# Mutations in a minibinder against an SMI1/KNR4 family protein

Target, an SMI1/KNR4 family protein from Pseudomonadota: MARDQTIYLLEKMKNRNSRDPNHGTQILGASEPLLEISTFADSFVRPLSPMLRSRFQFCGSWKNARLSQNWLSLTEIRDAKNNETLSKWVALRTENSYDNDPPGCVAAENCAVFSYNPYEPEETYLVWEDGKEEPLVWEYFGWDYLRFENLNHYLEYIVGDRTVDDSGRIQAEP

Starting minibinder, 80 residues: ESDPEELKKMLEEILEKFKEVKELKENGVDSEESLKELKKMSKKFERKLRKFEQDGDYNDDEAPFISYARKTMTYIIFNI

Structure prediction before any mutation:
Amino acid sequence: MARDQTIYLLEKMKNRNSRDPNHGTQILGASEPLLEISTFADSFVRPLSPMLRSRFQFCGSWKNARLSQNWLSLTEIRDAKNNETLSKWVALRTENSYDNDPPGCVAAENCAVFSYNPYEPEETYLVWEDGKEEPLVWEYFGWDYLRFENLNHYLEYIVGDRTVDDSGRIQAEP
Amino acid sequence: ESDPEELKKMLEEILEKFKEVKELKENGVDSEESLKELKKMSKKFERKLRKFEQDGDYNDDEAPFISYARKTMTYIIFNI
């Protein structure tokens, strides 16, 4: 049986964060018995893709998962409209959207929030494209963003197995 | 790679550009090119700051600068 690559990368990320004295204290919540993720469209949910199933099986909420970003549980994603700070970040991106920039320029049923920083405008979205089971990952940090083809590519970047050049294009490390 | 003195210099340049953009807007002068430059400078800075923070090899004297820099960039984005 092949090893679950997403779980491997999540474990590597957790361990790397634990060894970094400058990284905030991680708090991982229990996984939830839910198999669907809420989108920005009211009452519209999507089934968890294989990579997302692994992510939400690994844990629910994850405080300080990626620097100061808290990764949200499926319940927190469902209730994201009630999160005042996250709503402020979402509004920022909606007001400053360009062509195809989530969440402002994509259909609500094709976008979900994945994580946010409770202190600064830093948050991450999932974006579904036609014909693709795995959503794109769009990570915002203040004025900048990076776009990843799927969760594993994003995790590879986080753990240092994948780099981005100065233009923001993603490159794999050999 | 990431150099805290380079980051400090970049932030100072961003603050100077921010003041320039605000002055142009307050005087009713076209600020489009200055704002475009501010965005370019800010994106480059955010990318370098994120890498510096992600690498995690900075000391206790450098941590206050990171906090200051992040708060400053947040202030600029909401006041531009």
């Amino acid at each position: 049986m092949a090893r679950d690559q997403t779980i491997y990368l999540l474990e590597k990320m957790k361990n790397r964060n634990s060894r970094d004295p400058n990284h905030g204290t991680q708090i991982l919540g229990a996984s939830e018995p839910l198999l669907e993720i809420s989108t920005f469209a009211d009452s519209f949910v999507r089934p968890l893709s294989p990579m997302l199933r692994s992510r939400f099986q690994f844990c629910g909420s994850w405080k300080n998962a990626r620097l100061s970003q808290n990764w949200l549980s499926l319940t927190e994603i469902r209730d994201a409209k009630n999160n005042e700070t996250l709503s402020k970040w979402v509004a920022l991106r909606t007001e400053n959207s360009y062509d195809n920039d989530p969440p402002g320029c994509v259909a609500a049923e094709n976008c979900a929030v994945f994580s946010y920083n409770p202190y600064e405008p830093e948050e991450t979205y999932l974006v579904w494209e036609d014909g693709k089971e795995e959503p794109l990952v769009w990570e915002y940090f203040g004025w900048d963003y990076l776009r990843f083809e799927n969760l594993n590519h994003y995790l590879e970047y986080i753990v240092g197995d994948r780099t981005v050049d100065d233009s923001g294009r993603i490159q794999a490390e050999p | 790679e990431s150099d805290p003195e380079e980051l400090k210099k970049m932030l100072e340049e961003i603050l100077e550009k921010f003041k320039e953009v605000k002055e142009l807007k307050e005087n009713g002068v076209d600020s489009e090119e200055s704002l475009k430059e501010l965005k370019k400078m800010s994106k480059k800075f955010e990318r370098k700051l994120r890498k510096f923070e992600q690498d995690g090899d900075y000391n206790d004297d450098e941590a206050p600068f990171i906090s200051y820099a992040r708060k400053t960039m947040t202030y600029i984005i909401f006041n531009i």

The site centers on target Phe141, Gly142, Trp143 and Asp144, which meet binder helix 2. Binder helix 3 also touches target Trp143 and reaches target Lys88, Trp89, Leu92 and the Glu120–Pro121–Glu122 segment. All structures and binding outcomes here come from computation, not experiment.

Each design is compared with the reference, the best design up to that point. Residues belong to the binder unless marked as the target's.

## Helix 2 and the center of the site

The first design has proline in place of Glu46, which rests on target Gly142 and hydrogen-bonds to the backbone of target Trp143. The substitution sharply reduces predicted affinity. No reliable pose emerges, probably because proline distorts the helix and cannot make that bond.

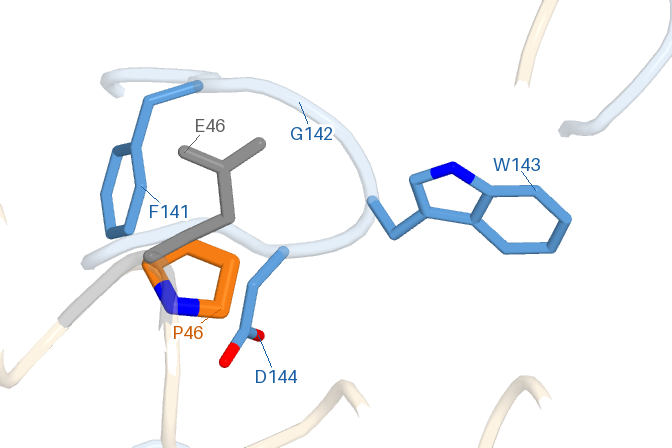
Proline (orange) in place of Glu46 (gray), with target Phe141 through Asp144 (blue). Throughout, dashed lines are the polar contacts of just the one model drawn; only those that persist from model to model count as bonds in the text.

Next come leucine in place of Glu46 and histidine in place of Arg50, which touches target Phe141 and forms a salt bridge with target Asp144. The computed effect on binding is strongly unfavorable. Leu46 contacts target Phe141 and Gly142, while His50 hydrogen-bonds to target Arg66 and Glu139. These contacts apparently cannot replace the lost backbone bond and salt bridge, though either mutation could be responsible.

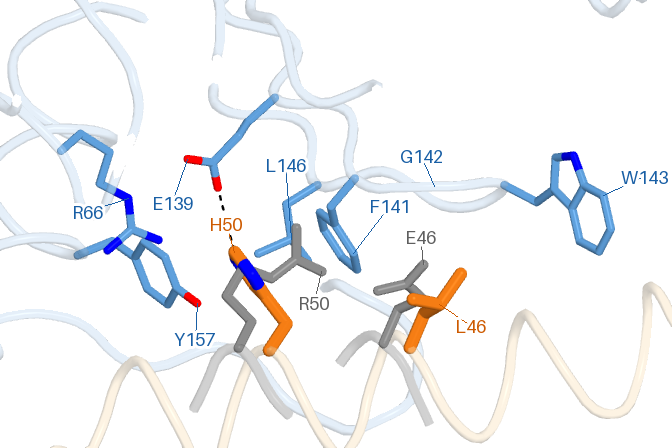
Leucine at 46 and histidine at 50, with target Arg66, Glu139, Phe141 and Gly142.

Glutamate in place of Arg50 is paired with phenylalanine in place of Met73, a helix 3 residue without persistent target contact. The model shows a large step backward, with no dependable pose. Repulsion between Glu50 and target Asp144 is plausible, but the phenylalanine may also contribute.

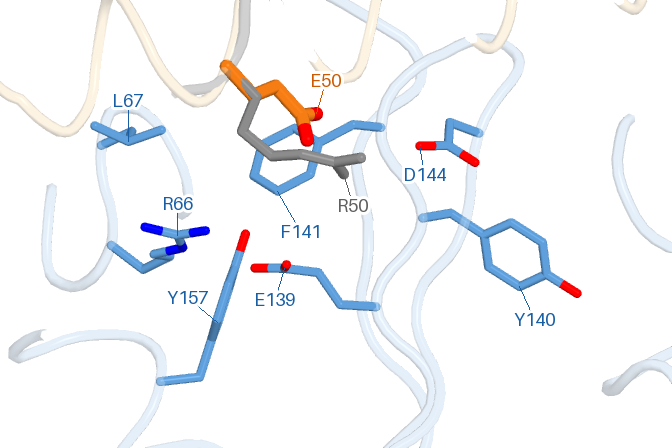
Glutamate at 50, laid onto the reference pose, with target Glu139, Phe141 and Asp144.

Another design has arginine in place of Lys39, which contacts target Tyr98 and Trp143, and proline in place of Gln54, which hydrogen-bonds to target Arg66. Predicted binding goes down. Arg39 keeps the lysine's partners, whereas Pro54 only grazes target Asn22, and Tyr58 loses its packing there. Proline is the likelier cause, although it is not tested alone.

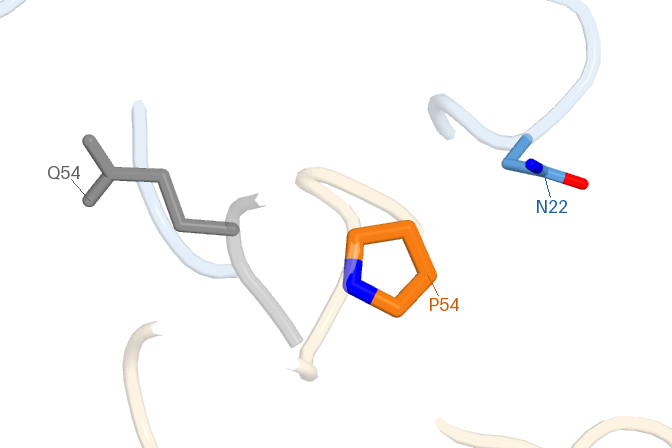
Proline at 54 near target Asn22, with the old binder laid onto the new pose.

## Helix 3 and positions away from the site

Tryptophan in place of Thr74 alters a helix 3 residue that lies against target Pro121. The substitution greatly reduces modelled affinity. The binder cannot be placed with confidence, suggesting that the large ring does not fit.

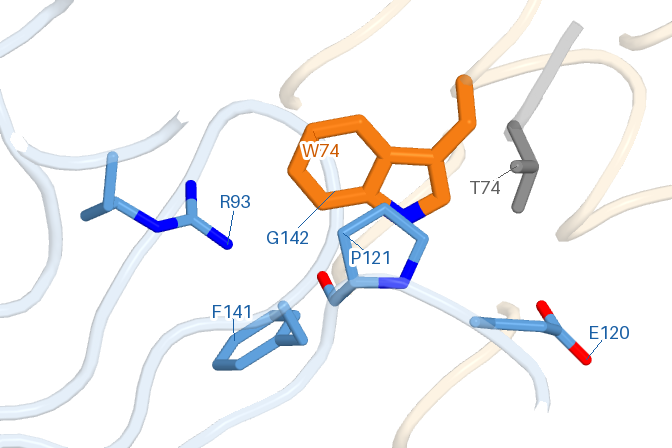
Tryptophan at 74, with target Glu120, Pro121 and Phe141.

Asparagine in place of Thr74 changes the same contact. Its predicted effect on binding is strongly unfavorable. Asn74 hydrogen-bonds to target Glu120 but leaves target Pro121, whose nonpolar ring may be better matched by threonine's methyl group.

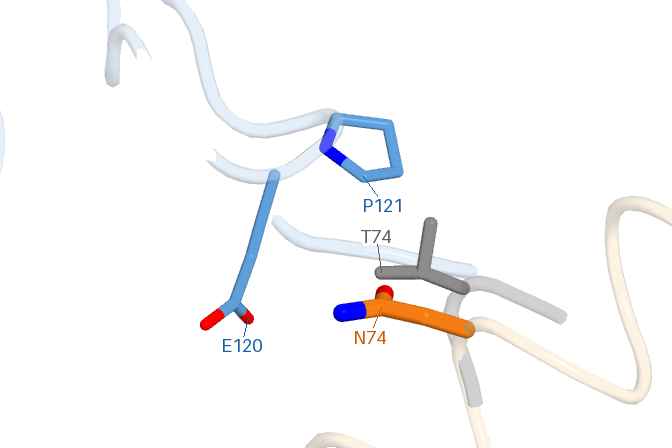
Asparagine at 74, with target Glu120 and Pro121.

Methionine in place of Lys25 affects a helix 1 position with no lasting target contact. The mutant looks like an improvement in the model and becomes the reference. Met25 also stays clear of the target, so contacts do not explain the gain.

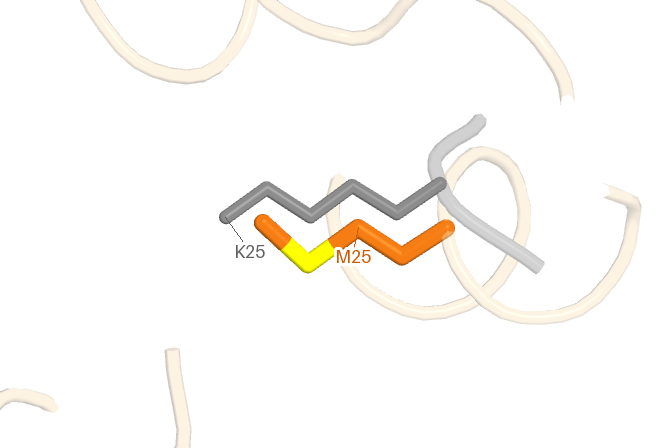
Methionine at 25, with no target residue close enough to draw.

Lysine in place of Pro64 changes a helix 3 residue outside the interface. Predicted binding stays about the same. Lys64 finds no regular partner, and a hydrogen bond from Gln54 to target Tyr157 disappears without evident cost. Pro64 is retained.

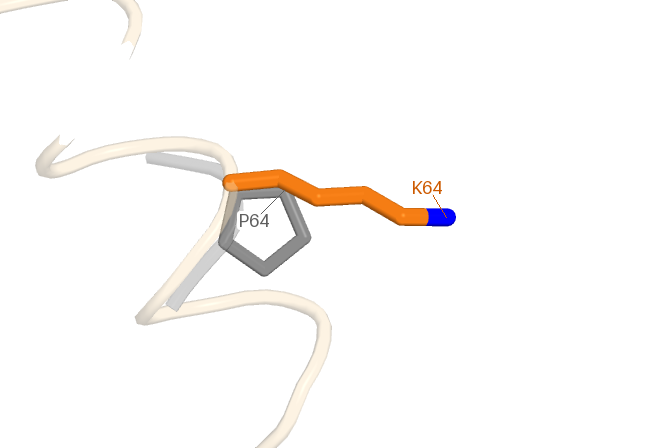
Lysine at 64, with no target residue close enough to draw.

Serine in place of Thr74 accompanies alanine in place of Phe78. Both original residues touch target Pro121, and Phe78 also covers target Lys88, Trp89 and Leu92. The pair sharply reduces predicted affinity. Ser74 shifts to target Glu120, and Ala78 makes no sustained contact. Lost hydrophobic packing is the likely cause, though each mutation's share is unknown.

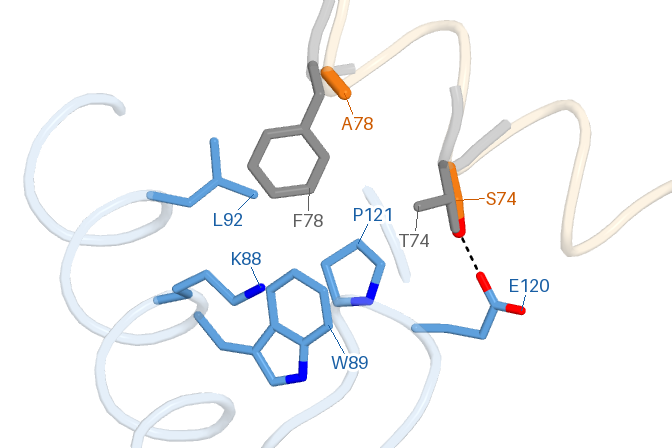
Serine at 74 and alanine at 78, with target Lys88, Trp89, Leu92 and Pro121.

Lysine in place of Arg70 exchanges a helix 3 residue that forms salt bridges with target Glu120 and Glu122. The computed effect on binding is favorable, and Lys70 joins Met25 in the reference. Lysine lies against both glutamates and keeps the bridge to target Glu122, while Glu46 and Arg47 gain bonds to the target backbone. The smaller cation may let helix 2 seat better.

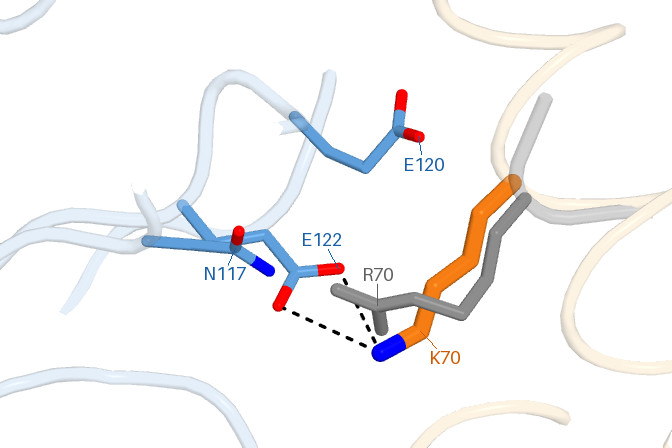
Lysine at 70, with target Asn117, Glu120 and Glu122.

## Helix 2 along target Phe141 and Tyr157

Asparagine in place of Glu46 is combined with leucine in place of Glu53. Glu46 now contacts target Phe141 through Asp144, and Glu53 touches target Leu67. The model indicates an improvement, and both mutations are carried forward. Asn46 preserves the backbone bond to target Trp143, Leu53 meets target Phe141, and Arg50 and Gln54 gain bonds to the target backbone. Removing negative charge near an acidic surface and covering the aromatic ring could each help.

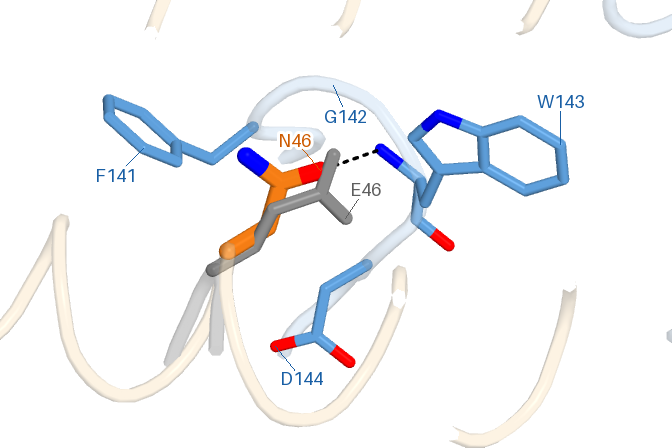
Asparagine at 46, with target Phe141 through Asp144.

The next design has alanine in place of Arg47 and asparagine in place of Gln54. Arg47 pairs with target Asp144 and bonds to the backbone of target Tyr145, Asp166 and Ser167, while Gln54 bonds to target Arg66 and Tyr157. Predicted binding holds roughly level, and the reference stands. Ala47 only brushes target Asp144, and Asn54 keeps just target Arg66. The lost polar bonds may be worth little because water competes for them.

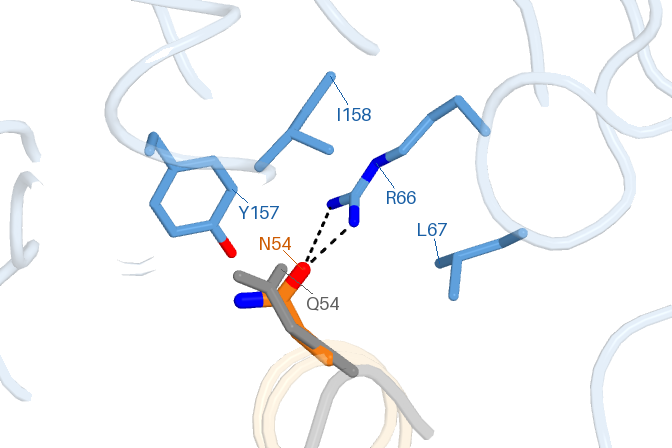
Asparagine at 54, with target Arg66 and Tyr157.

## Around target Trp143 and the periphery

Serine in place of Ile77 changes a helix 3 residue lying against target Leu92 and Trp143. The substitution is about neutral for predicted affinity and is not kept. Ser77 retains both partners and adds a hydrogen bond to target Trp143, perhaps offsetting its smaller nonpolar surface.

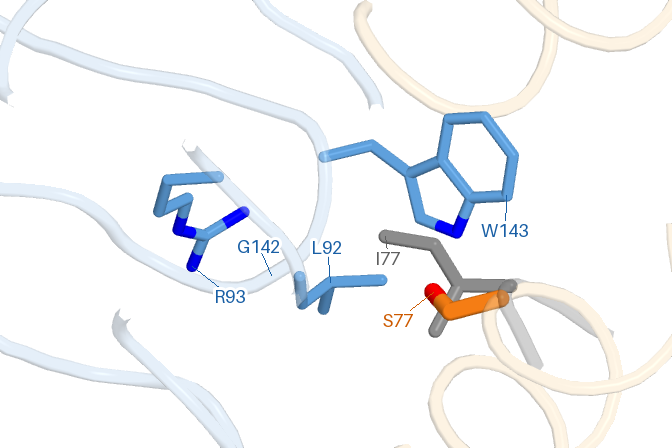
Serine at 77, with target Leu92 and Trp143.

Methionine in place of Pro4 alters a helix 1 position away from the interface. The computed effect on binding is essentially null, and Pro4 stays. Met4 likewise has no stable target contact, which probably accounts for the result.

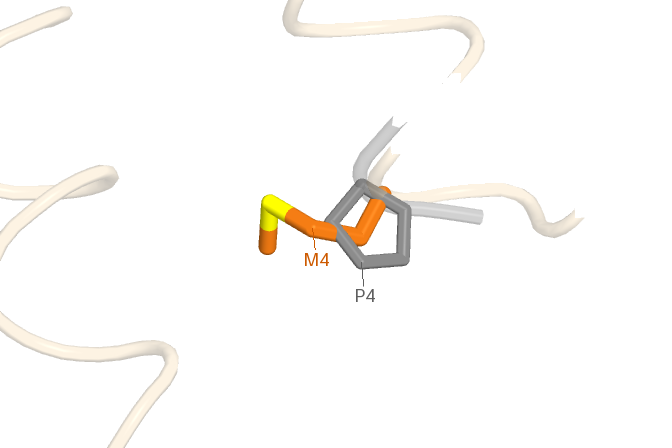
Methionine at 4, with no target residue close enough to draw.

Asparagine in place of Ser42, which touches target Trp143 from helix 2, comes with alanine in place of Thr74, which now bonds to target Glu120 as well as touching target Pro121. The mutant is predicted to be a step backward. Both positions keep their packing, but Ala74 cannot supply the hydrogen bond. That loss or the added bulk at 42 may be responsible.

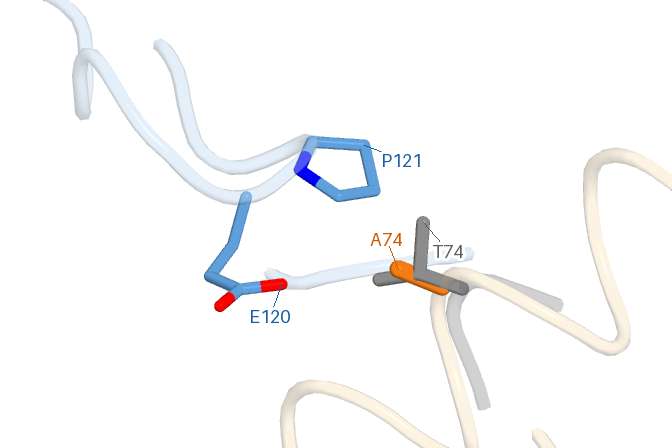
Alanine at 74, with target Glu120 and Pro121.

Isoleucine in place of Leu49, on helix 2, is paired with arginine in place of Lys70. Both reference residues touch target Phe141, and Lys70 also contacts target Glu120 and Glu122. Predicted binding falls. Ile49 keeps its contact and Arg70 keeps the bridge to target Glu122, but Arg70 leaves target Glu120 and Asn46 loses target Gly142 and Trp143. This fits the earlier preference for lysine, although isoleucine may contribute.

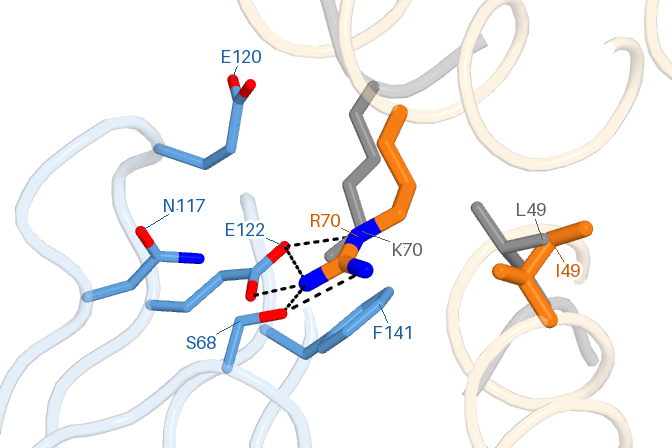
Isoleucine at 49 and arginine at 70, with target Glu120, Glu122 and Phe141.

Methionine in place of Ile77 revisits the contact with target Leu92 and Trp143. The substitution leaves modelled affinity about unchanged, and Ile77 remains. Met77 additionally reaches target Pro121 and Gly142, while Arg50 loses a bond to the backbone of target Asp144. Together with the serine result, this suggests a tolerant position.

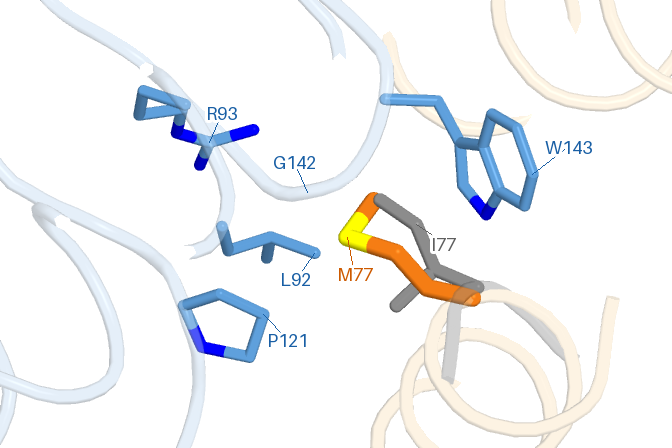
Methionine at 77, with target Leu92, Pro121, Gly142 and Trp143.

Arginine in place of Gln54, the partner of target Arg66 and Tyr157, accompanies leucine in place of Ile80, which touches target Trp143 from the chain's end. The computed effect on binding is unfavorable. Leu80 keeps its contact, while Arg54 stays on target Tyr157 but loses the bond to target Arg66. Repulsion between the arginines is a possible cause, though neither mutation is isolated.

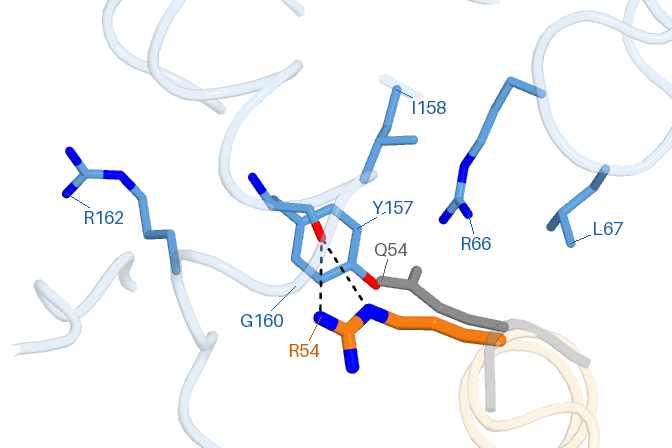
Arginine at 54, with target Arg66 and Tyr157.

## The whole interface

The best design carries Met25, Asn46, Leu53 and Lys70. Its interface is modelled with confidence, and it is predicted to bind far better than the starting design.

Final sequence: ESDPEELKKMLEEILEKFKEVKELMENGVDSEESLKELKKMSKKFNRKLRKFLQDGDYNDDEAPFISYAKKTMTYIIFNI

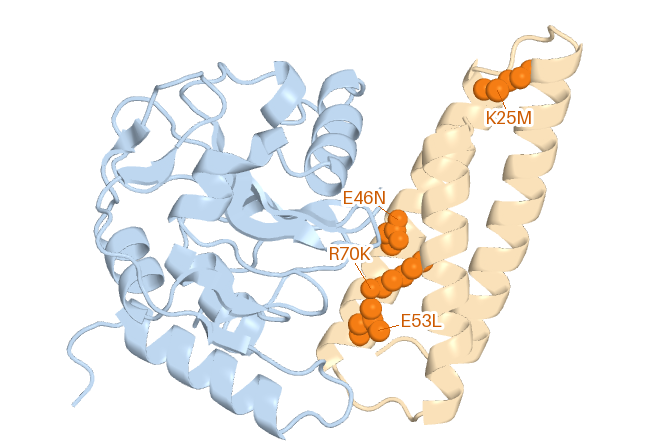
The final complex, with the target pale blue, the binder pale orange and side chains that differ from the start as orange spheres.

The predictions favor a binder that surrounds target Phe141 and Trp143 and complements the nearby acidic residues. On helix 2, that means a side chain at 46 that bonds to the target backbone, with asparagine there and leucine at 53 preferred as a pair, alongside Leu49 and Arg50 on target Phe141 and a neutral amide at 54. On helix 3, they favor lysine at 70 against target Glu122, threonine at 74 against target Pro121, and probably a large hydrophobic residue such as Phe78 against target Trp89 and Leu92. Positions 47 and 77 appear more forgiving than their contacts suggest.

The predictions argue against proline within helix 2 and against replacing Thr74. With less certainty, because the evidence comes from paired mutations, they also disfavor removing Arg50, shortening Phe78 and placing a positive charge at 54 beside target Arg66.